How does a small helical protein hold on to a surface made largely of loops? The site considered here, on a thioredoxin family protein from Cytophagales, mixes acidic and basic side chains with aromatic rings and exposed backbone. Any polar group that a binder covers gives up its water and needs a suitable partner in return. All structures and binding effects below are model predictions, and experiments might show something different.

The target sequence is: MLVKAMGRYQRLFWLFCALPVSVSYAQTATQTPVLLDPNEAFRAAQESGKAVLVVFSGSDWCAPCIRLEREVLADSSFLRYAGEHVILLKADFPQRKKIVQPLQSACEKLADAYNPEGAFPKLLVISPDKKRVAAISSFRQTPATLVAQLQRILELNGR

The starting minibinder, 86 residues long, is: DREFPRVLFLFIRHFFRYMYRLENGGDGEDDREEERQYRRYLELFRELVRRYPDEARRYVRRRYEKGLLTEDELRQMLQVIEDILQ

Structure prediction before any mutation:
């Protein structure tokens, strides 16, 4: 009687231990958080050693920015690549919403340094120490072409 | 050279933010801060428009061509430039 109870308990124990690990791993894998705050983004870049991909955008007024977001930046293959290789910062400059401080001031300061001409959309790859800056054209991008250009820039810079 | 487009961009941004708040906002601190930013960049914009009127018109038209202004917004910005020049 005791031997049967032990054998049944051990079989149930092994089955119970095998199931949860695989499901948990799959659920964590695929997306990077998109950061909105420049200070948070560069802190994360310094901690990880990853470059920052900065997107200057006008989410409620900029027609080409809205198209880029819809057709490229929301694509799951782009977001998967970006999550593995960069810190993705969307620096937004809306016209029809309140912007919480200090976020508004942080985005304006970033634009003073890297987008003084007010180009929208504008895409930059910035090293964690801010010493290297590479531009990516927003013109006629697809998810695949953006990934290829980003991969090229990161290989040349050793990141 | 970067001062010219920067002032024009910032004025256009704060002009339309302030116009939106006049139509839809209250009298809170955010509304007063936006009015202060608008008035600051309006003064800088006036100076640049008087010095470089054709360049200012060209900048505004180019933003429209790039899809960064609506047709109505283009007309408003060109009217502001003409009002400064009288």
């Amino acid at each position: 009687m005791l031997v049967k109870a032990m054998g049944r308990y051990q079989r149930l124990f092994w089955l119970f231990c095998a199931l949860p690990v695989s499901v948990s791993y799959a659920q964590t894998a695929t997306q990077t958080p998109v950061l909105l705050d420049p200070n948070e983004a560069f802190r994360a870049a310094q901690e990880s050693g990853k470059a920052v991909l900065v997107v200057f955008s006008g989410s409620d007024w900029c027609a080409p920015c809205i198209r880029l977001e819809r057709e490229v930046l929301a694509d799951s293959s782009f977001l998967r690549y970006a999550g593995e290789h960069v810190i993705l910062l969307k620096a937004d400059f809306p016209q029809r919403k309140k912007i919480v401080q200090p976020l508004q001031s942080a985005c304006e300061k970033l634009a003073d340094a890297y987008n003084p001409e007010g180009a929208f959309p504008k895409l930059l790859v910035i090293s964690p120490d801010k010493k290297r800056v590479a531009a990516i054209s927003s013109f006629r991008q697809t998810p695949a072409t953006l990934v290829a250009q980003l991969q090229r820039i990161l290989e040349l810079n050793g990141r | 050279d970067r001062e010219f487009p920067r002032v024009l961009f910032l004025f256009i941004r704060h002009f339309f933010r302030y116009m939106y708040r006049l139509e839809n906002g209250g009298d809170g601190e955010d509304d007063r801060e936006e009015e202060r930013q608008y008035r600051r960049y309006l003064e800088l914009f006036r100076e640049l428009v008087r010095r470089y009127p054709d360049e200012a018109r060209r900048y505004v038209r180019r933003r429209y061509e790039k899809g960064l202004l609506t047709e109505d917004e283009l007309r408003q910005m060109l009217q502001v430039i003409e009002d400064i020049l009288q």

The binder lays helix 1 along the site, with further contacts from helices 2 and 3 and a loop. Each mutant is made from, and compared with, the template: the best design up to that point. Mutations are always in the binder.

## Mutant 1: R17V

What happens when R17V puts a short, branched side chain in helix 1?

Prediction: Computed binding goes down sharply. The binder's R17 hydrogen-bonds to the backbone of target P94 and rests against target Q95. Valine has neither the reach nor a side-chain donor, and the mutant cannot be placed reliably on the target. The starting design remains the template.

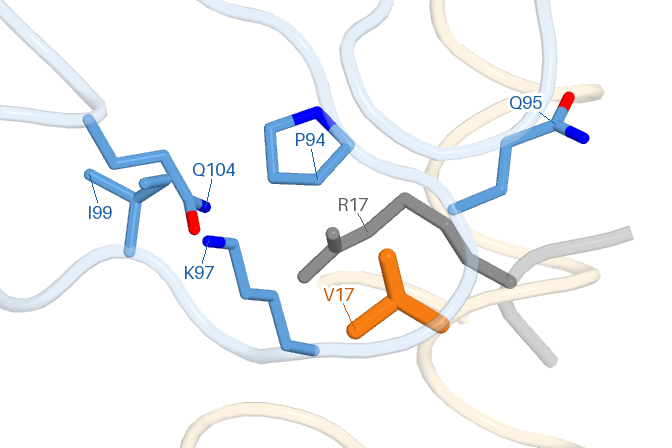
R17V near target P94, Q95 and K97, with the old side chain gray, the new one orange and target residues blue. Throughout, dashed lines are the polar contacts of just the one model drawn; some don't hold up in repeat predictions, and the text doesn't count them.

## Mutant 2: R17L+Y59V

How does the design fare with R17L+Y59V, which places aliphatic residues in helices 1 and 3?

Prediction: Affinity is predicted to be lower. Leucine still meets target Q95 but loses the hydrogen bond to the P94 backbone, while valine gives up the tyrosine's bond to the backbone of target E117. New contacts elsewhere, including binder F16 against target Q95, do not appear to compensate. Either mutation could be responsible, and neither is kept.

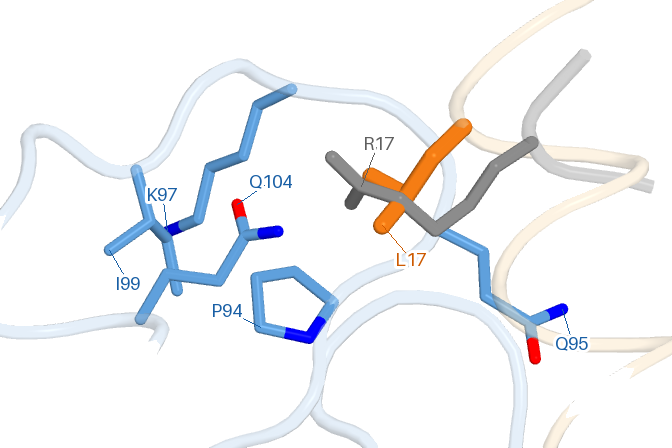
R17L beside target P94, Q95 and K97.

## Mutant 3: L10R+L48A

What follows from L10R+L48A, which replaces leucines in helices 1 and 2?

Prediction: Computed binding goes up. Neither leucine has a lasting contact with the target, nor does the new A48. R10, however, forms salt bridges with target E108 and D112 and hydrogen-bonds to the E108 backbone. Binder H14 also gains a hydrogen bond to E108. Matching this acidic patch is the likely benefit, although the mutations are not tested separately. Both enter the template.

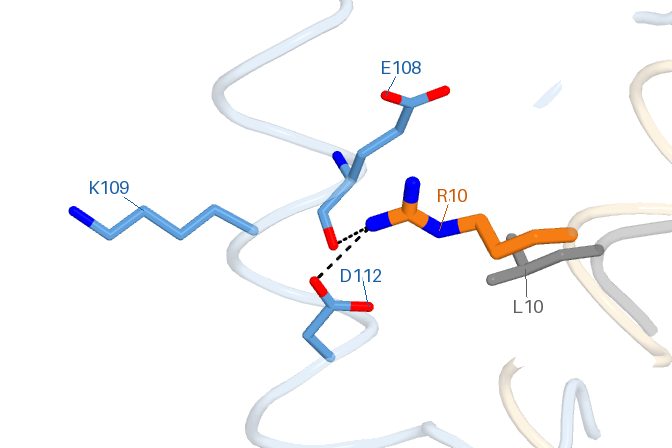
L10R with target E108, K109 and D112.

## Mutant 4: D30S

Does removing a negative charge from helix 2 with D30S make a difference?

Prediction: The predicted affinity is essentially unchanged. Binder D30 forms a salt bridge with target K98, which serine only grazes. Binder D27 takes up a salt bridge with the same lysine, perhaps covering the loss. The template keeps D30.

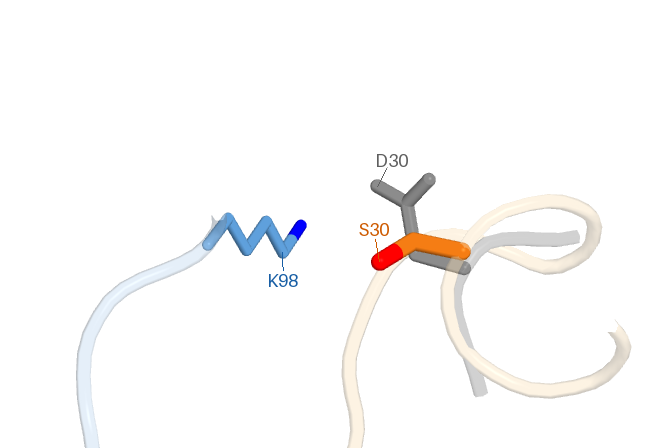
D30S next to target K98.

## Mutant 5: P5R+R63Q

What does P5R+R63Q do, adding an arginine to helix 1 and removing one from helix 3?

Prediction: The result is a much lower predicted affinity. R5 lies against target E117, as proline does, without forming a salt bridge. Q63 lacks the arginine's hydrogen bond to the backbone of target G118. Binder R13 also rearranges, leaving target F93 and E108 for W61 and Q95. The lost backbone bond may matter, but the two mutations cannot be disentangled. Both are discarded.

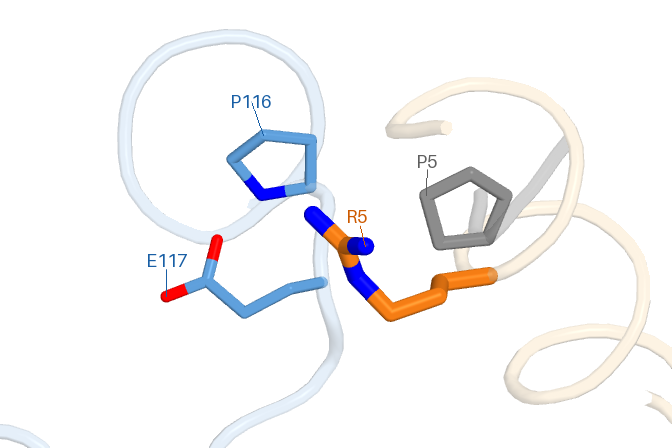
P5R alongside target P116 and E117.

## Mutant 6: Q37R

How does the design respond when Q37R adds a positive charge to helix 2?

Prediction: Computed binding drops steeply. Q37 has no consistent partner on the target, whereas R37 forms a salt bridge with target E108. Meanwhile, binder R10 loses its bridge to E108, and binder R6 trades its bridge to target D112 for a backbone hydrogen bond. The newcomer seems to compete for an acid that is already paired, so a new salt bridge can be a net loss. The template is unchanged.

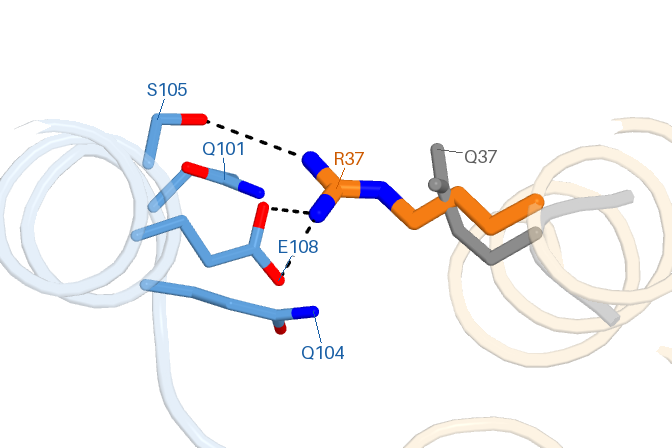
Q37R near target Q104, S105 and E108.

## Mutant 7: P5R+H14F

What is the effect of P5R+H14F, both in helix 1?

Prediction: Predicted affinity is far lower. R5 again simply lies against target E117. Phenylalanine touches target E108 but cannot make the histidine's hydrogen bond. Binder R10 loses its salt bridge to E108, and binder R17 its bond to the target's P94 backbone. A nonpolar ring may disrupt the polar network around E108, but P5R, shared with mutant 5, could also be at fault. Neither mutation is carried forward.

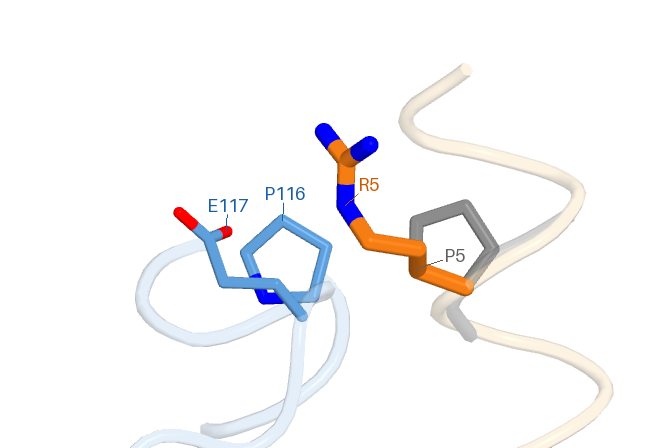
P5R beside target P116 and E117.

## Mutant 8: P5L

What if P5L alone places a leucine near the start of helix 1?

Prediction: This time computed binding goes up. Leucine sits against target E117 just as proline does, so the contacts do not explain the gain. It may fit the glutamate's hydrocarbon stem better or steady the helix. Helix preference cannot be the whole story at this position unless other effects outweigh it in the P5R mutants, since arginine also favors helices. P5L joins the template.

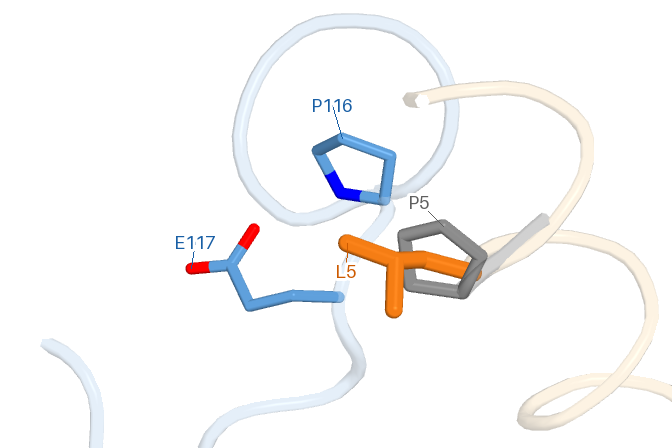
P5L with target P116 and E117.

## Mutant 9: D30Q

Does D30Q, a longer and neutral substitution in helix 2, change anything?

Prediction: Computed binding stays about level. Glutamine remains against target K98 and exchanges the salt bridge for a hydrogen bond to the backbone of target I99. Together with D30S, this suggests that position 30 does not need its charge. D30 stays in the template.

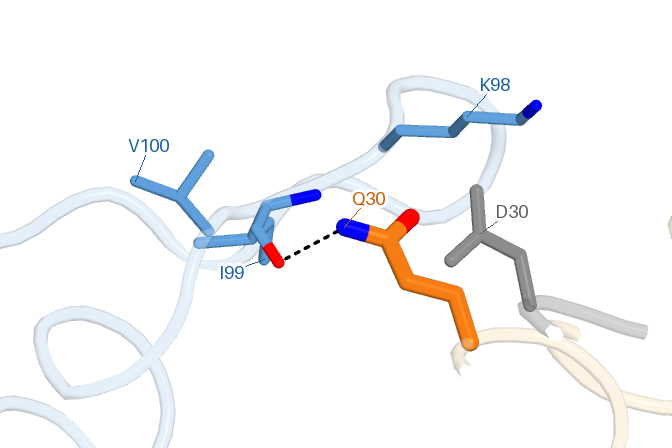
D30Q near target K98, I99 and V100.

## Mutant 10: R13Y

What comes of R13Y, which swaps a charge for an aromatic ring in the middle of helix 1?

Prediction: The mutant has a higher predicted affinity. Binder R13 touches target F93, hydrogen-bonds to the F93 and P94 backbone, and forms a salt bridge with target E108. Tyrosine gives up the bridge and the F93 backbone bond, but keeps a bond to P94 and nestles against F93 and Q95. Binder F9 now reaches F93 too, while binder F16 leaves Q95. A ring with a polar tip plausibly suits this mix of aromatic surface and exposed backbone. The template takes on R13Y.

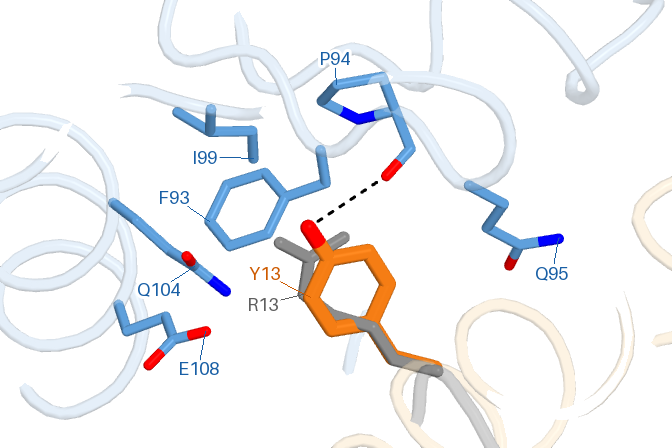
R13Y among target F93, P94, Q95 and E108.

## Mutant 11: R2G

What happens when R2G removes a side chain at the binder's N-terminal end?

Prediction: There is a large fall in computed binding. Binder R2 hydrogen-bonds to the backbone of target D112 and A113 and leans on target P116. With glycine, no dependable binding position emerges. The arginine appears to anchor this end of helix 1, and it stays.

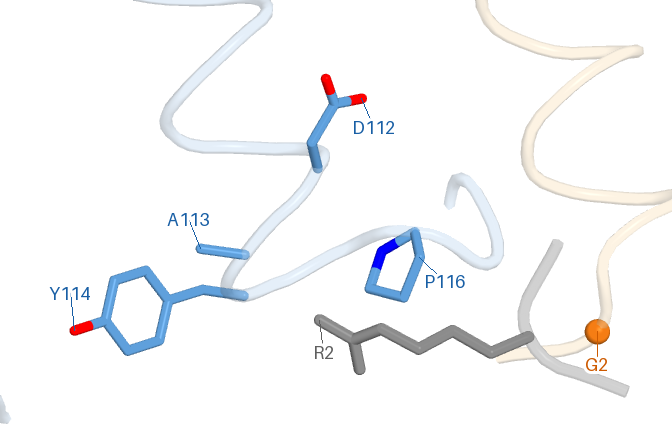
R2G near target D112, A113 and P116, with the mutant laid onto the template's pose.

## Mutant 12: L68I

Does side-chain branching matter when L68I alters the loop after helix 3?

Prediction: Predicted affinity hardly moves. Leucine sits in a hydrophobic patch formed by target W61, P64 and F120. Isoleucine keeps these neighbors and adds target C62, so the patch seems to accept either shape. The template retains leucine.

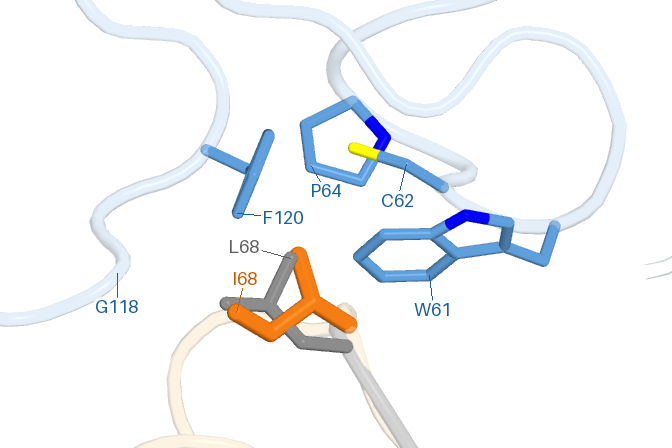
L68I against target W61, C62, P64 and F120.

## Mutant 13: F9A+E73Y

What results from F9A+E73Y, taking a ring out of helix 1 and adding one to helix 4?

Prediction: Computed binding goes down. Binder F9 fits against target F93, G118 and F120, whereas alanine only skims target P116, E117 and G118. Y73, like the glutamate it replaces, is at the fringe near target R96. Binder Y13 also loses its bond to target P94, and binder L68 its contact with target P64. Losing the F9 ring is the likelier cause, though it is not isolated. Both mutations are dropped.

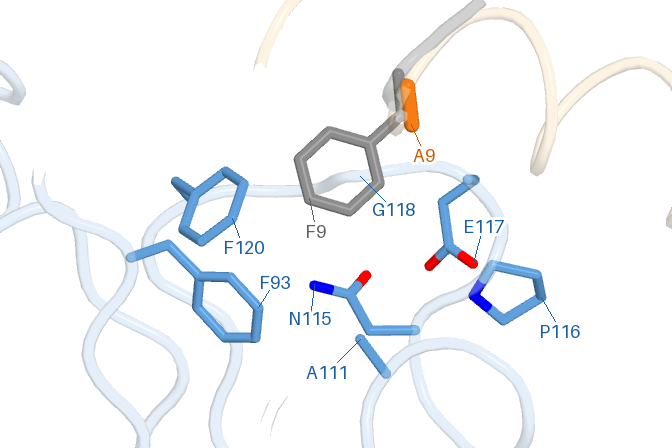
F9A with target F93, G118 and F120.

## Mutant 14: G67H

How does the binder's loop respond to the added bulk of G67H?

Prediction: Computed binding shows no clear change. Glycine and histidine both merely brush target A63 and P64, suggesting a peripheral position with room to spare. Binder R17 gains a contact with target I99, to no evident benefit. G67 is retained.

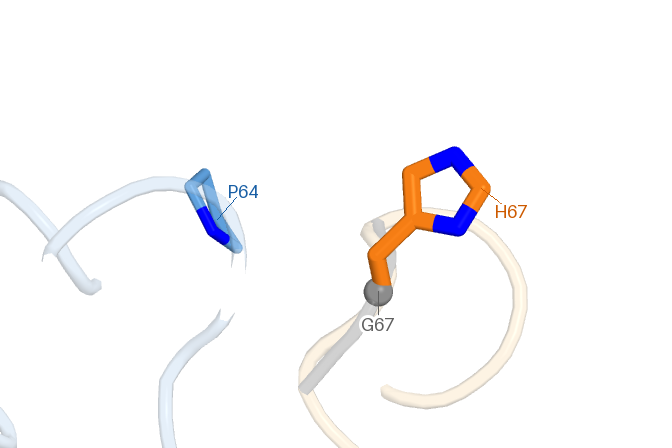
G67H beside target P64.

## Mutant 15: R2I

What does R2I do by putting a bulky hydrophobic residue at the start of helix 1?

Prediction: Affinity is predicted to be much lower. As with glycine, the mutant finds no reliable placement. Isoleucine's side chain cannot reproduce the hydrogen bonds to the backbone of target D112 and A113, which suggests that position 2 needs polar reach as well as bulk. The template keeps R2.

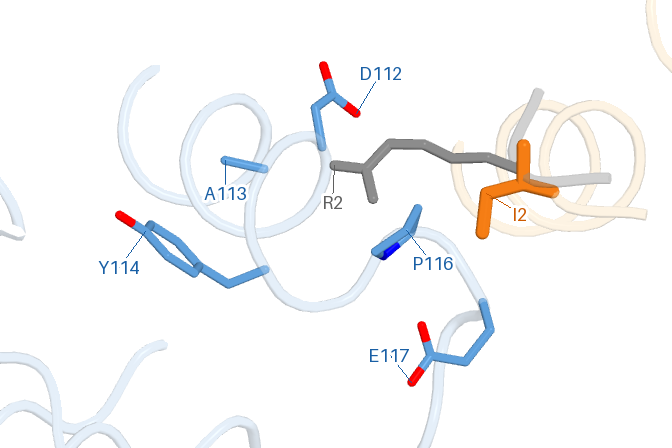
R2I near target D112, A113 and P116, with the mutant laid onto the template's pose.

## Mutant 16: R17V

How does R17V behave in the current template?

Prediction: Computed binding again goes down sharply. Here binder R17 hydrogen-bonds to the backbone of target P94 and K97 and rests against Q95. Valine makes no lasting target contact, and the binder shifts position. The gains made elsewhere apparently cannot replace this anchor, so R17 remains.

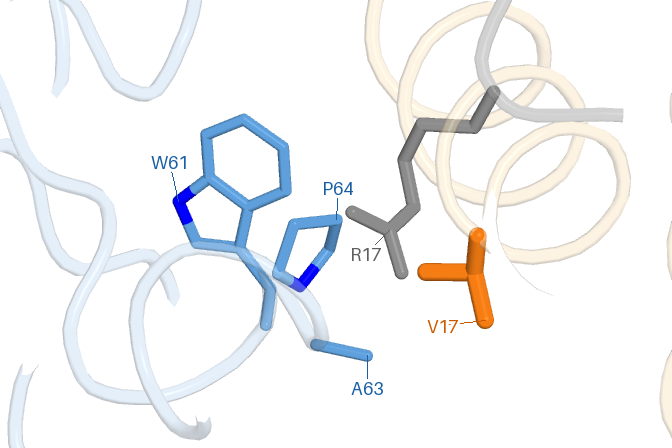
R17V with target W61, A63 and P64, the old binder laid onto the new pose.

## Mutant 17: R10I+L68W

What is the outcome of R10I+L68W, with isoleucine in helix 1 and tryptophan in the loop?

Prediction: The predicted affinity is lower. Isoleucine touches target E108 but forfeits the salt bridges to E108 and D112. Tryptophan leaves target P64, contacts W61, A119 and F120, and hydrogen-bonds to the F120 backbone. A cost from losing R10 would agree with mutant 3, but the tryptophan may contribute too. Neither is adopted.

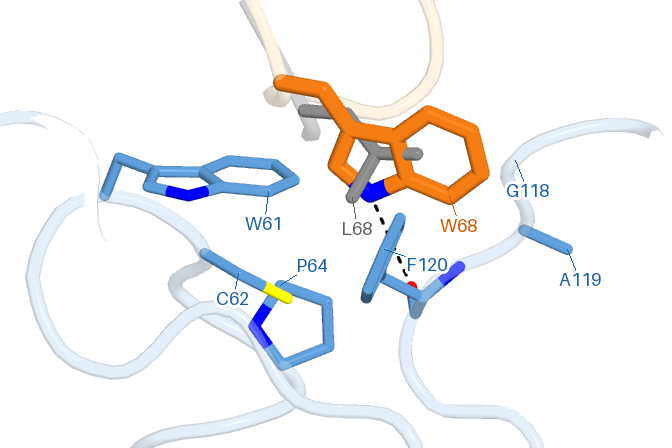
L68W among target W61, P64, A119 and F120.

## The final design and its target

The best design overall is mutant 10, carrying P5L+L10R+R13Y+L48A. Its predicted affinity is far higher than that of the starting design, and its interface is modelled with confidence.

Its sequence is: DREFLRVLFRFIYHFFRYMYRLENGGDGEDDREEERQYRRYLELFREAVRRYPDEARRYVRRRYEKGLLTEDELRQMLQVIEDILQ

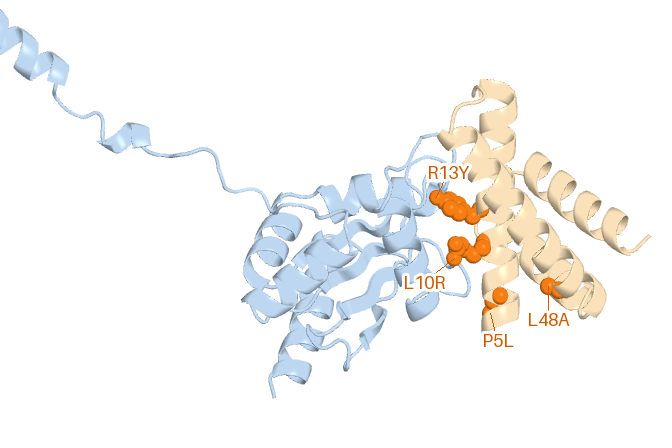
The whole final complex, with the target pale blue, the binder pale orange and side chains that differ from the start as orange spheres.

The predictions favor an interface carried by binder helix 1, with arginines at positions 2 and 17 reaching the target's backbone at D112 and A113, and at P94 and K97. Between them, they favor tyrosine at 13 and, less certainly, phenylalanine at 9, both against target F93. Leucine is preferred to proline at 5. The target's acidic E108 and D112 appear well served by binder R6, R10 and H14.

Beyond helix 1, binder Y59 and R63 bond to the backbone of target E117 and G118 and seem worth keeping, though each is changed only alongside another mutation. Leucine or isoleucine at 68 suits the target's W61, P64 and F120 patch, while positions 30 and 67 tolerate the changes tried.

The predictions argue against short or nonpolar replacements for the backbone-binding arginines, and against an extra arginine at 37 competing for target E108. More tentatively, they disfavor arginine at 5 and nonpolar side chains at 10 or 14.